# A nanobody interface on Arp2/3 complex subunit 3

A tyrosine on a helix near the C terminus marks one side of this site on actin-related protein 2/3 complex subunit 3. The site continues across a second helix, which mixes charged and hydrophobic side chains, to the target's N-terminal loop.

Target sequence: MPAYHSTFLTEESADNRIVGNIVLLPIHSKFRGPAYTPEQEYDIVEEVLDLFRANSFFKNFDINGPADRLLIYGILFVSDCLSKLNKSVNYKEAVKVLNNLSLDSFSLPGDIGFPLNSYFQPPANRNEADLLRSYLQQFRQELADRLLSRIYAGDESTPSKYWLAFTKRRFMNTSL

Starting nanobody (VHH, 112 residues): EVQLVESGGGLVQAGGSLRLSCVASGIDVEEELLAWYRQPPGNERDWVATIVGRRIDYADSVKGRFTVSRDNAKNTLYLQMNSLEPEDTATYYCWDLFQEIWGQGTLVTVSS

Co-folded model of the target and the binder:
């Protein structure tokens, strides 16, 4: 069974914005940011969350395009989120921890500290870097928010065992 | 503890329909990655479809004819098979990736 790739077609749509070699896909969001709103309900944020655990079973991930790069970024961010949680962390504590993580400063493609620079192209100029940073900020906040909902849907005192089982997996042998 | 039990197989004429069921115990179907595989007589198991969260993927050979769904209250995964062809003849298996568990299978025979 191959790794699960993004289903979003990006190189064939005139409406999609690309910075470096990452596409800025539309997302449904309650957070401020530059993302467009998609026409369909299923977005890349839901796709990251659906595919996170599935893709943890594969050693290699062949990138099929700019949507896969956004998927990879999202999966790595979810991995970071899960690394901050354990059986003792309740919903209220988790919200504080993941909100802090989502709002922390982070590197962009081309920065010394960015993982996977060999697969990601830096923004071409400052305007594109600012756009990408703002988009990824919104993306991280939306991911953290929806992840919390999945982890604590059944019990606010204890995180889901179905998610904690994946806290020690290192997708693509790296972390953000 | 974790078990997957398939049912609903049988003999059907070409063009007909069948609905397969996979009843799970020991896990919640909405939390797992579940898949349908099939093994034609004398051949290897072939992937048919996968469901995880809201993401559903189908093999090209069954797209538009087969539909996967879940009933969380019954803890059951379904495969609705329409427009069946003799090439769909196989033993159909339910599989859980996270648990690495197979069901025992249910035989589907599609006659000409």
């Amino acid at each position: 069974m191959p790794a699960y790739h993004s289903t979003f077609l990006t190189e064939e749509s005139a409406d999609n914005r690309i910075v470096g070699n990452i596409v800025l896909l539309p997302i449904h969001s309650k957070f401020r940011g530059p993302a467009y709103t998609p026409e369909q309900e299923y977005d890349i944020v839901e796709e990251v969350l659906d595919l996170f655990r599935a893709n943890s079973f594969f050693k290699n991930f062949d990138i099929n395009g700019p949507a896969d790069r956004l998927l990879i970024y999202g999966i790595l961010f979810v991995s970071d989120c899960l690394s901050k949680l354990n059986k003792s962390v309740n919903y209220k504590e988790a919200v504080k921890v993941l909100n802090n993580l989502s709002l922390d400063s982070f590197s962009l493609p081309g920065d010394i500290g960015f993982p996977l620079n060999s697969y990601f192209q830096p923004p071409a100029n400052r305007n594109e870097a600012d756009l990408l940073r703002s988009y990824l900020q919104q993306f991280r906040q939306e991911l953290a928010d929806r992840l919390l909902s999945r982890i604590y849907a059944g019990d606010e005192s204890t995180p889901s065992k179905y998610w904690l089982a994946f806290t020690k997996r290192r997708f693509m042998n790296t972390s953000l | 503890e974790v078990q997957l039990v398939e049912s609903g197989g049988g003999l059907v004429q070409a063009g007909g329909s069948l609905r397969l069921s996979c009843v799970a115990s020991g896990i919640d179907v909405e939390e797992e990655l579940l898949a349908w595989y099939r093994q034609p007589p004398g051949n290897e198991r072939d992937w048919v479809a996968t469901i995880v969260g809201r993401r559903i993927d189908y093999a090209d050979s069954v797209k538009g004819r087969f539909t996967v769904s879940r009933d969380n209250a019954k803890n059951t995964l379904y495969l609705q098979m329409n427009s069946l062809e003799p090439e769909d003849t196989a033993t159909y298996y339910c599989w859980d990736l996270f648990q690495e568990i197979w069901g025992q299978g249910t035989l589907v025979t599609v006659s000409s």

All interfaces were generated by modelling, and their effects on binding were predicted rather than measured. Numbering is sequential along each chain and follows no antibody scheme.

Initially, the binder's CDR1 lay against target Y162, CDR2 ran beside target D50, and CDR3 covered target F57. Each candidate was made from, and compared with, the best design at that point, called the parent.

## CDR1 and the CDR2 glycine

The binder mutation L33->F was computed to be unfavorable. Leucine had rested against target Y4 and A54, and phenylalanine kept those contacts while also reaching target M1. The contacts alone did not explain the decline, though the rigid ring may have fitted less comfortably.

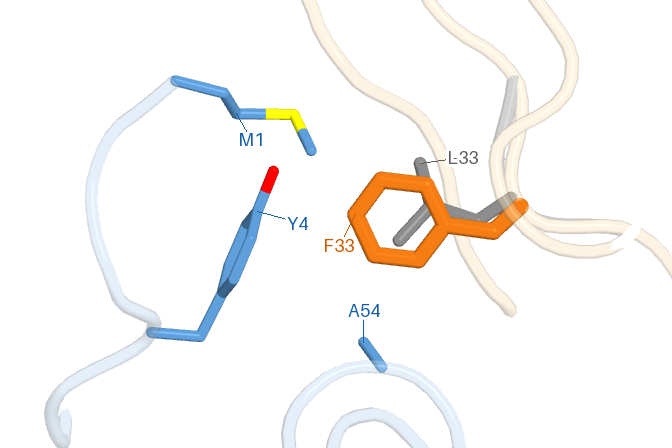
Binder L33->F beside target M1, Y4 and A54, with the old side chain gray, the new one orange and target residues blue. In every panel, a dashed line is a polar contact in that particular model; the text goes by what most predictions agree on, which may be fewer bonds.

With G53->H in CDR2, predicted affinity decreased sharply. The glycine had only grazed target D50, and the histidine candidate could not be placed reliably on the target. A bulky side chain may have lacked room so close to the helix.

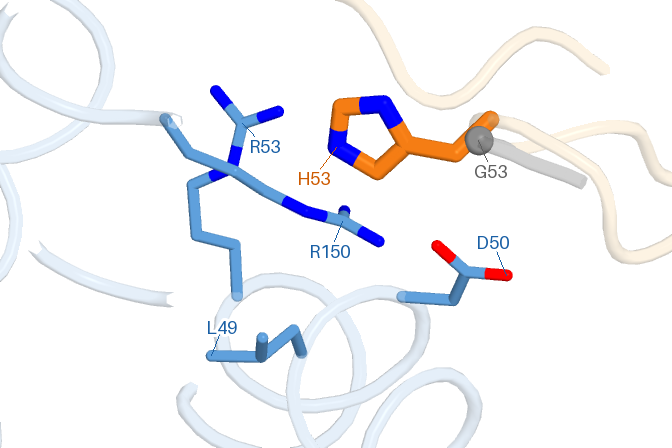
Binder G53->H with target L49, D50, R53 and R150.

I27->Y was expected to reduce affinity. Isoleucine had brushed target Y162, whereas tyrosine found no lasting partner. Neighboring binder D28 also lost its hydrogen bonding and packing with Y162, suggesting that the larger residue displaced this stretch of CDR1. A new salt bridge from binder E31 to target R53 did not compensate.

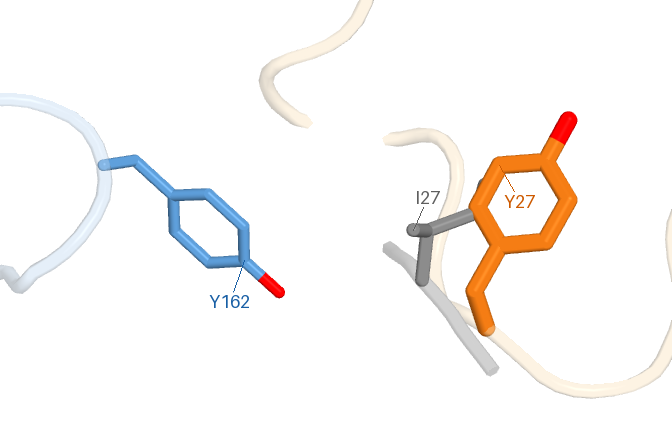
Binder I27->Y near target Y162.

E31->I was computed to be strongly unfavorable. Glutamate had packed against target Y162 and shared a backbone hydrogen bond with target R53. With isoleucine, no dependable arrangement of the complex emerged, so the loss could not be traced to particular contacts.

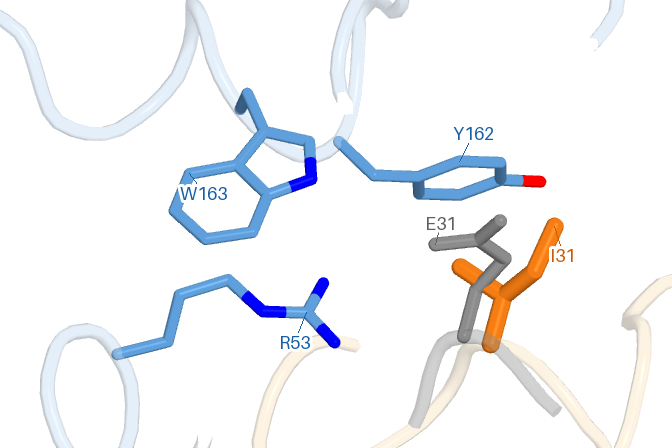
Binder E31->I with target R53, Y162 and W163.

At the same position, E31->Y decreased predicted affinity. The backbone hydrogen bond to target R53 survived, but both the new tyrosine and binder D28 were out of contact with target Y162. Glutamate's flexible, unbranched chain, or its charge, may have suited this spot better than either replacement.

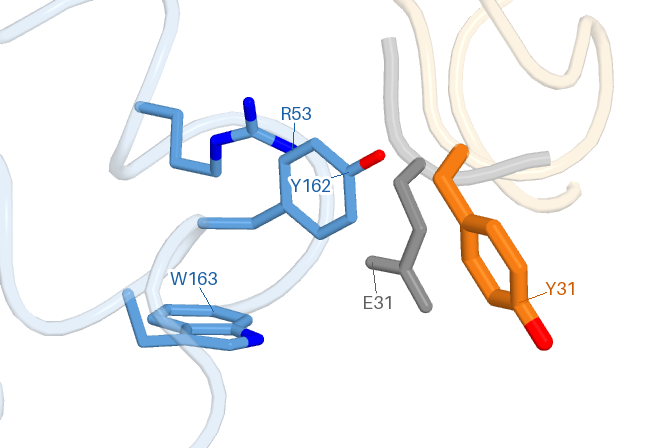
Binder E31->Y with target R53, Y162 and W163.

## The loops around the target's E47–A54 helix

Together, I27->V, E30->K and L97->Q were expected to enhance affinity. Like the leucine before it, binder Q97 lay against target F57, but it also reached target M1 and hydrogen-bonded to the backbone of target A54. An amide can satisfy backbone polar groups in a way leucine cannot.

Binder position 27 remained marginal, and position 30 still had no stable contact. Elsewhere, binder T50 gained a hydrogen bond to target Y4, while binder D28 lost part of its hold on target Y162. No mutation was isolated, so the gain belonged to the set, which became the parent.

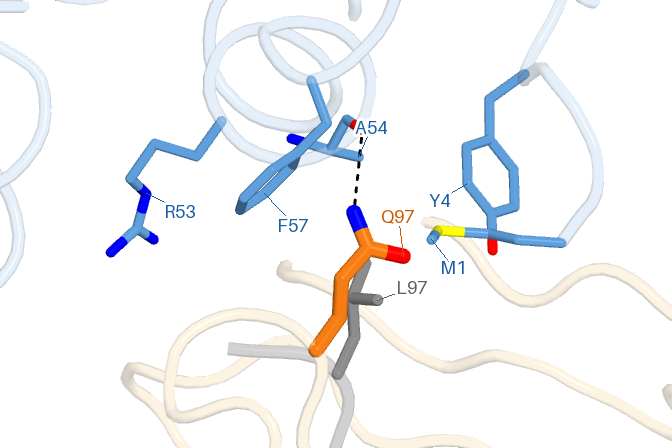
Binder L97->Q among target M1, Y4, R53, A54 and F57.

Predicted affinity decreased for the candidate combining V27->I, Q97->F and Q99->N. Binder F97 still touched target F57 but gave up target M1 and the hydrogen bond to target A54. Binder T50 also parted from target Y4, while contacts at binder positions 27 and 99 were unchanged. Loss of the glutamine amide was a plausible cause, though not a proven one.

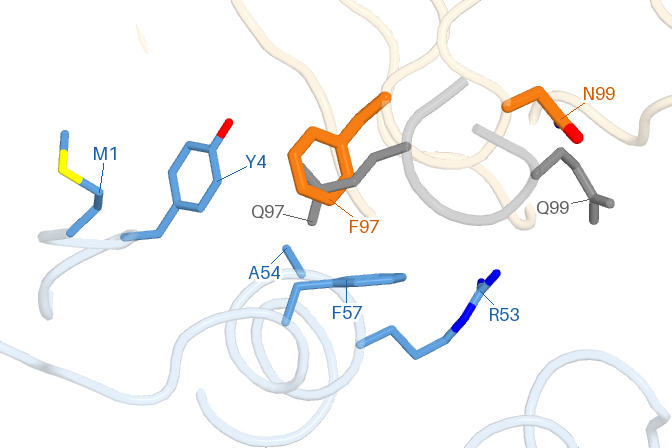
Binder Q97->F and Q99->N with target M1, Y4, R53, A54 and F57.

The combination of G53->A, R54->Q and E100->V was computed to be highly unfavorable. Alanine pressed against target D50. Binder Q54 kept arginine's packing on target Y42 and hydrogen-bonded to D50 in place of the earlier backbone bond, while binder V100 lost a faint contact with target F57. Hydrogen bonds from binder T50 and Q97 also disappeared, hinting at a wider shift that could not be assigned to one mutation.

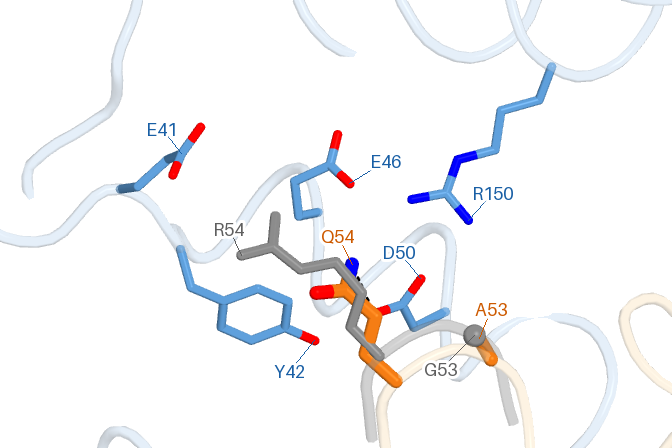
Binder R54->Q and G53->A with target E41, Y42, E46, D50 and R150.

G53->K was expected to reduce affinity greatly. Lysine might in principle have paired with target D50, which glycine scarcely reached, but no credible bound structure was obtained. As with histidine, space or backbone shape probably mattered more than a possible polar partner.

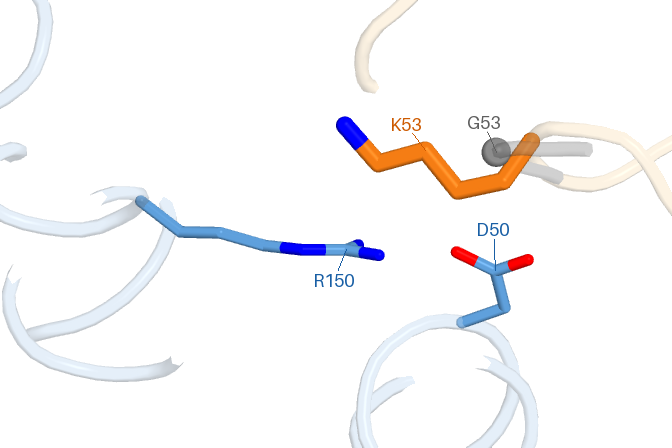
Binder G53->K near target D50 and R150.

In CDR3, F98->W decreased predicted affinity. Tryptophan met target R53, F57 and F166, just as phenylalanine had. However, binder Q97 lost its hydrogen bond to target A54, and binder L33 left target Y4, so accommodating the larger ring may have disturbed its neighbors.

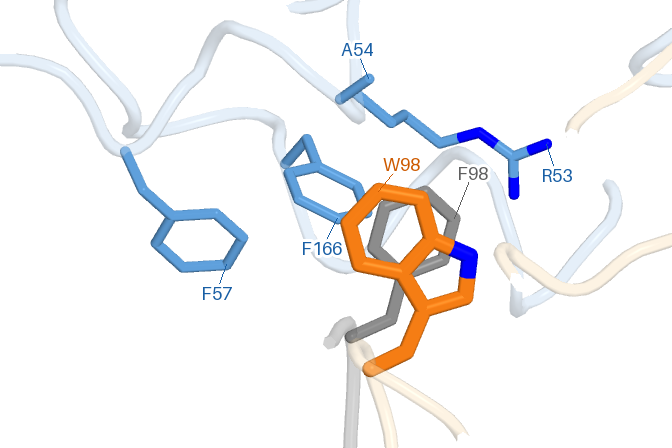
Binder F98->W with target R53, A54, F57 and F166.

## CDR2 and the target's N-terminal loop

R55->F left predicted affinity about the same, and the parent was retained. Arginine's salt bridge to target E47 and hydrogen bond to the backbone of target H5 vanished. Phenylalanine kept the contacts with target T7, D50 and L51 and added target Y4. Aromatic packing apparently made up for the missing polar interactions.

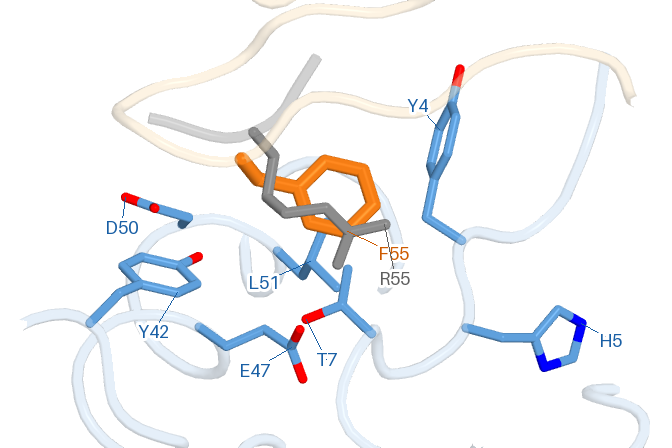
Binder R55->F among target Y4, H5, T7, E47, D50 and L51.

T50->E was computed to be unfavorable. Glutamate preserved threonine's hydrogen bond and packing with target Y4, but binder W47 lost target P2, and binder Q97 lost target M1 and A54. The longer, charged side chain may have nudged the target's N-terminal loop out of position.

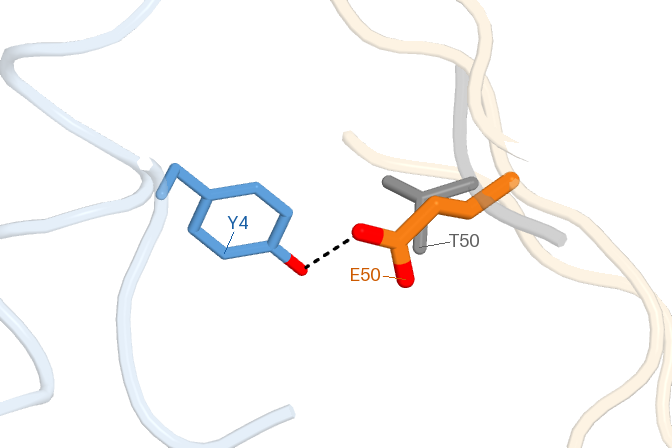
Binder T50->E beside target Y4.

With I56->L, predicted affinity increased, and this candidate became the parent. Neither side chain made a persistent target contact, and the only change elsewhere was that binder F98 left target F57. The contacts did not explain the gain; an effect on CDR2 shape was one possibility.

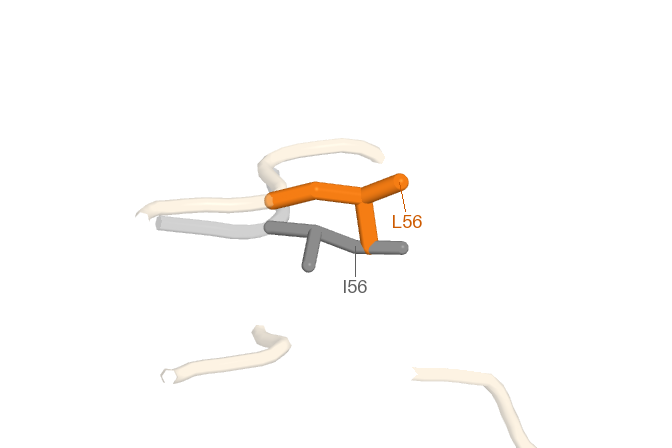
Binder I56->L, with no target residue close enough to be drawn.

## CDR3 beside target R53 and F57

Q97->G was expected to reduce affinity substantially. Removing the side chain erased the packing on target M1 and the hydrogen bond to the backbone of target A54, leaving only a glancing contact with target F57. This single mutation supported a role for the glutamine, although glycine could also have loosened the loop.

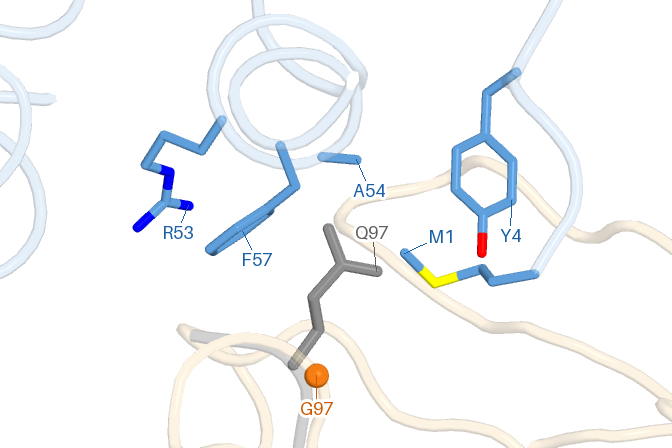
Binder Q97->G with target M1, Y4, R53, A54 and F57.

F98->D brought a large decrease in predicted affinity. Aspartate formed a salt bridge with target R53 in place of the ring's packing on target R53 and F166, and binder Q97 lost its hydrogen bond. A charge pair seemed a poor substitute for hydrophobic surface here, perhaps because stripping water from a carboxylate is costly.

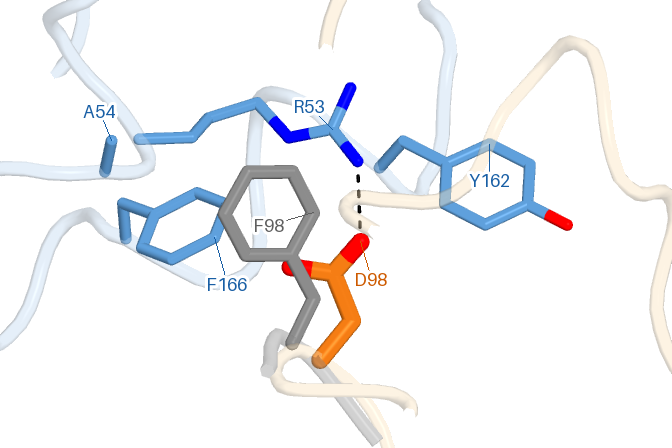
Binder F98->D with target R53, A54, Y162 and F166.

## CDR1 and CDR2 at target Y162, Y4 and D50

E32->I was computed to be favorable and was carried forward in the parent. Isoleucine lay against target Y162 as glutamate had, and binder V27 and D28 now packed there too. A nonpolar side chain plausibly helped CDR1 close around the ring. Meanwhile, binder Q97 moved its hydrogen bond from the backbone of target A54 to that of R53, and binder F98 left target R53 and F166.

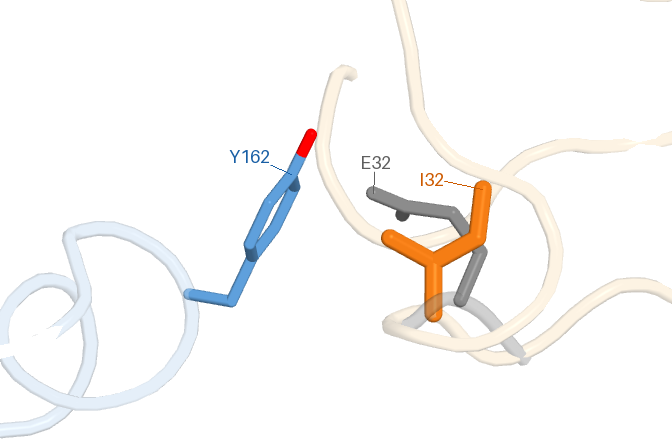
Binder E32->I beside target Y162.

For V27->G, T50->L and G53->A together, predicted affinity decreased steeply. Glycine surrendered most of valine's contact with target Y162. Leucine touched target M1 and Y4 but could not supply threonine's hydrogen bond. Alanine met target D50, while binder R54 lost its backbone hydrogen bond to that residue. Any of these mutations could have contributed.

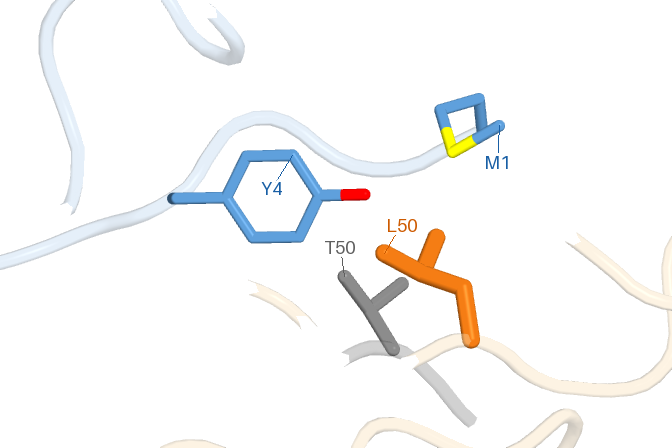
Binder T50->L with target M1 and Y4.

On its own, G53->A was computed to be strongly unfavorable. The added methyl turned a slight touch on target D50 into packing, but binder R54 lost its backbone hydrogen bond there, binder T50 lost its hydrogen bond to target Y4, and binder R55 left target Y42. New contacts, including a salt bridge from binder R54 to target E46, did not offset this. Even the smallest added side chain appeared to shift CDR2, consistent with the histidine and lysine results.

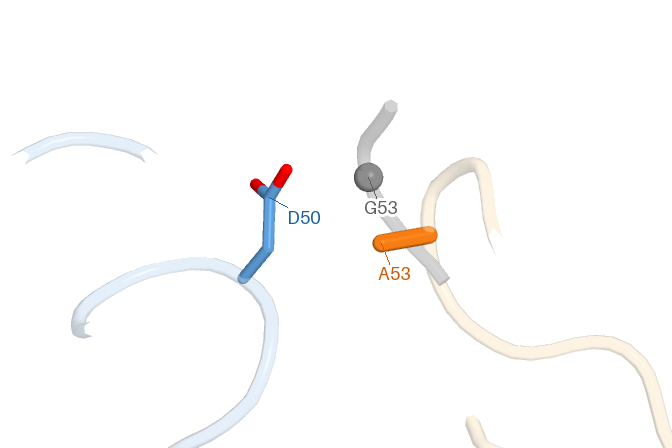
Binder G53->A beside target D50.

## The whole interface

The best design carried I27->V, E30->K, E32->I, I56->L and L97->Q. Its predicted affinity was far higher than that of the starting nanobody, and its interface was modelled with confidence.

Final sequence: EVQLVESGGGLVQAGGSLRLSCVASGVDVKEILLAWYRQPPGNERDWVATIVGRRLDYADSVKGRFTVSRDNAKNTLYLQMNSLEPEDTATYYCWDQFQEIWGQGTLVTVSS

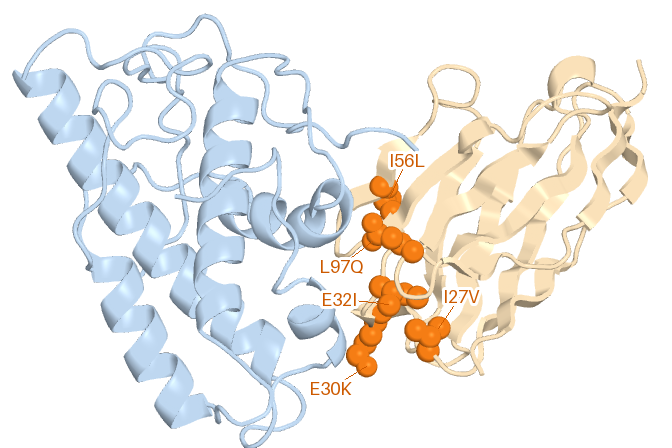
The final complex, with the target pale blue, the binder pale orange and side chains that differ from the start as orange spheres.

The predictions favored a compact, largely nonpolar surround for target Y162, supplied by binder V27, I32 and F98 alongside D28 and E31. Glutamate was preferred to isoleucine or tyrosine at binder position 31, and tyrosine was disfavored at 27. In CDR3, they favored an amide at 97 that could reach the target's helix backbone, and phenylalanine at 98 over a larger ring or an acid.

At the target's N terminus, binder L33 and the small hydroxyl-bearing T50 were the preferred partners for target Y4. Binder W47 and W95 covered target P2 and M1 but were never varied. In CDR2, leucine was favored at 56, and position 55 accepted either arginine or phenylalanine. The most consistent predicted preference was to keep glycine at binder position 53, opposite target D50. More broadly, the predictions argued against added bulk or charge that won a new contact at the expense of neighboring hydrogen bonds and packing.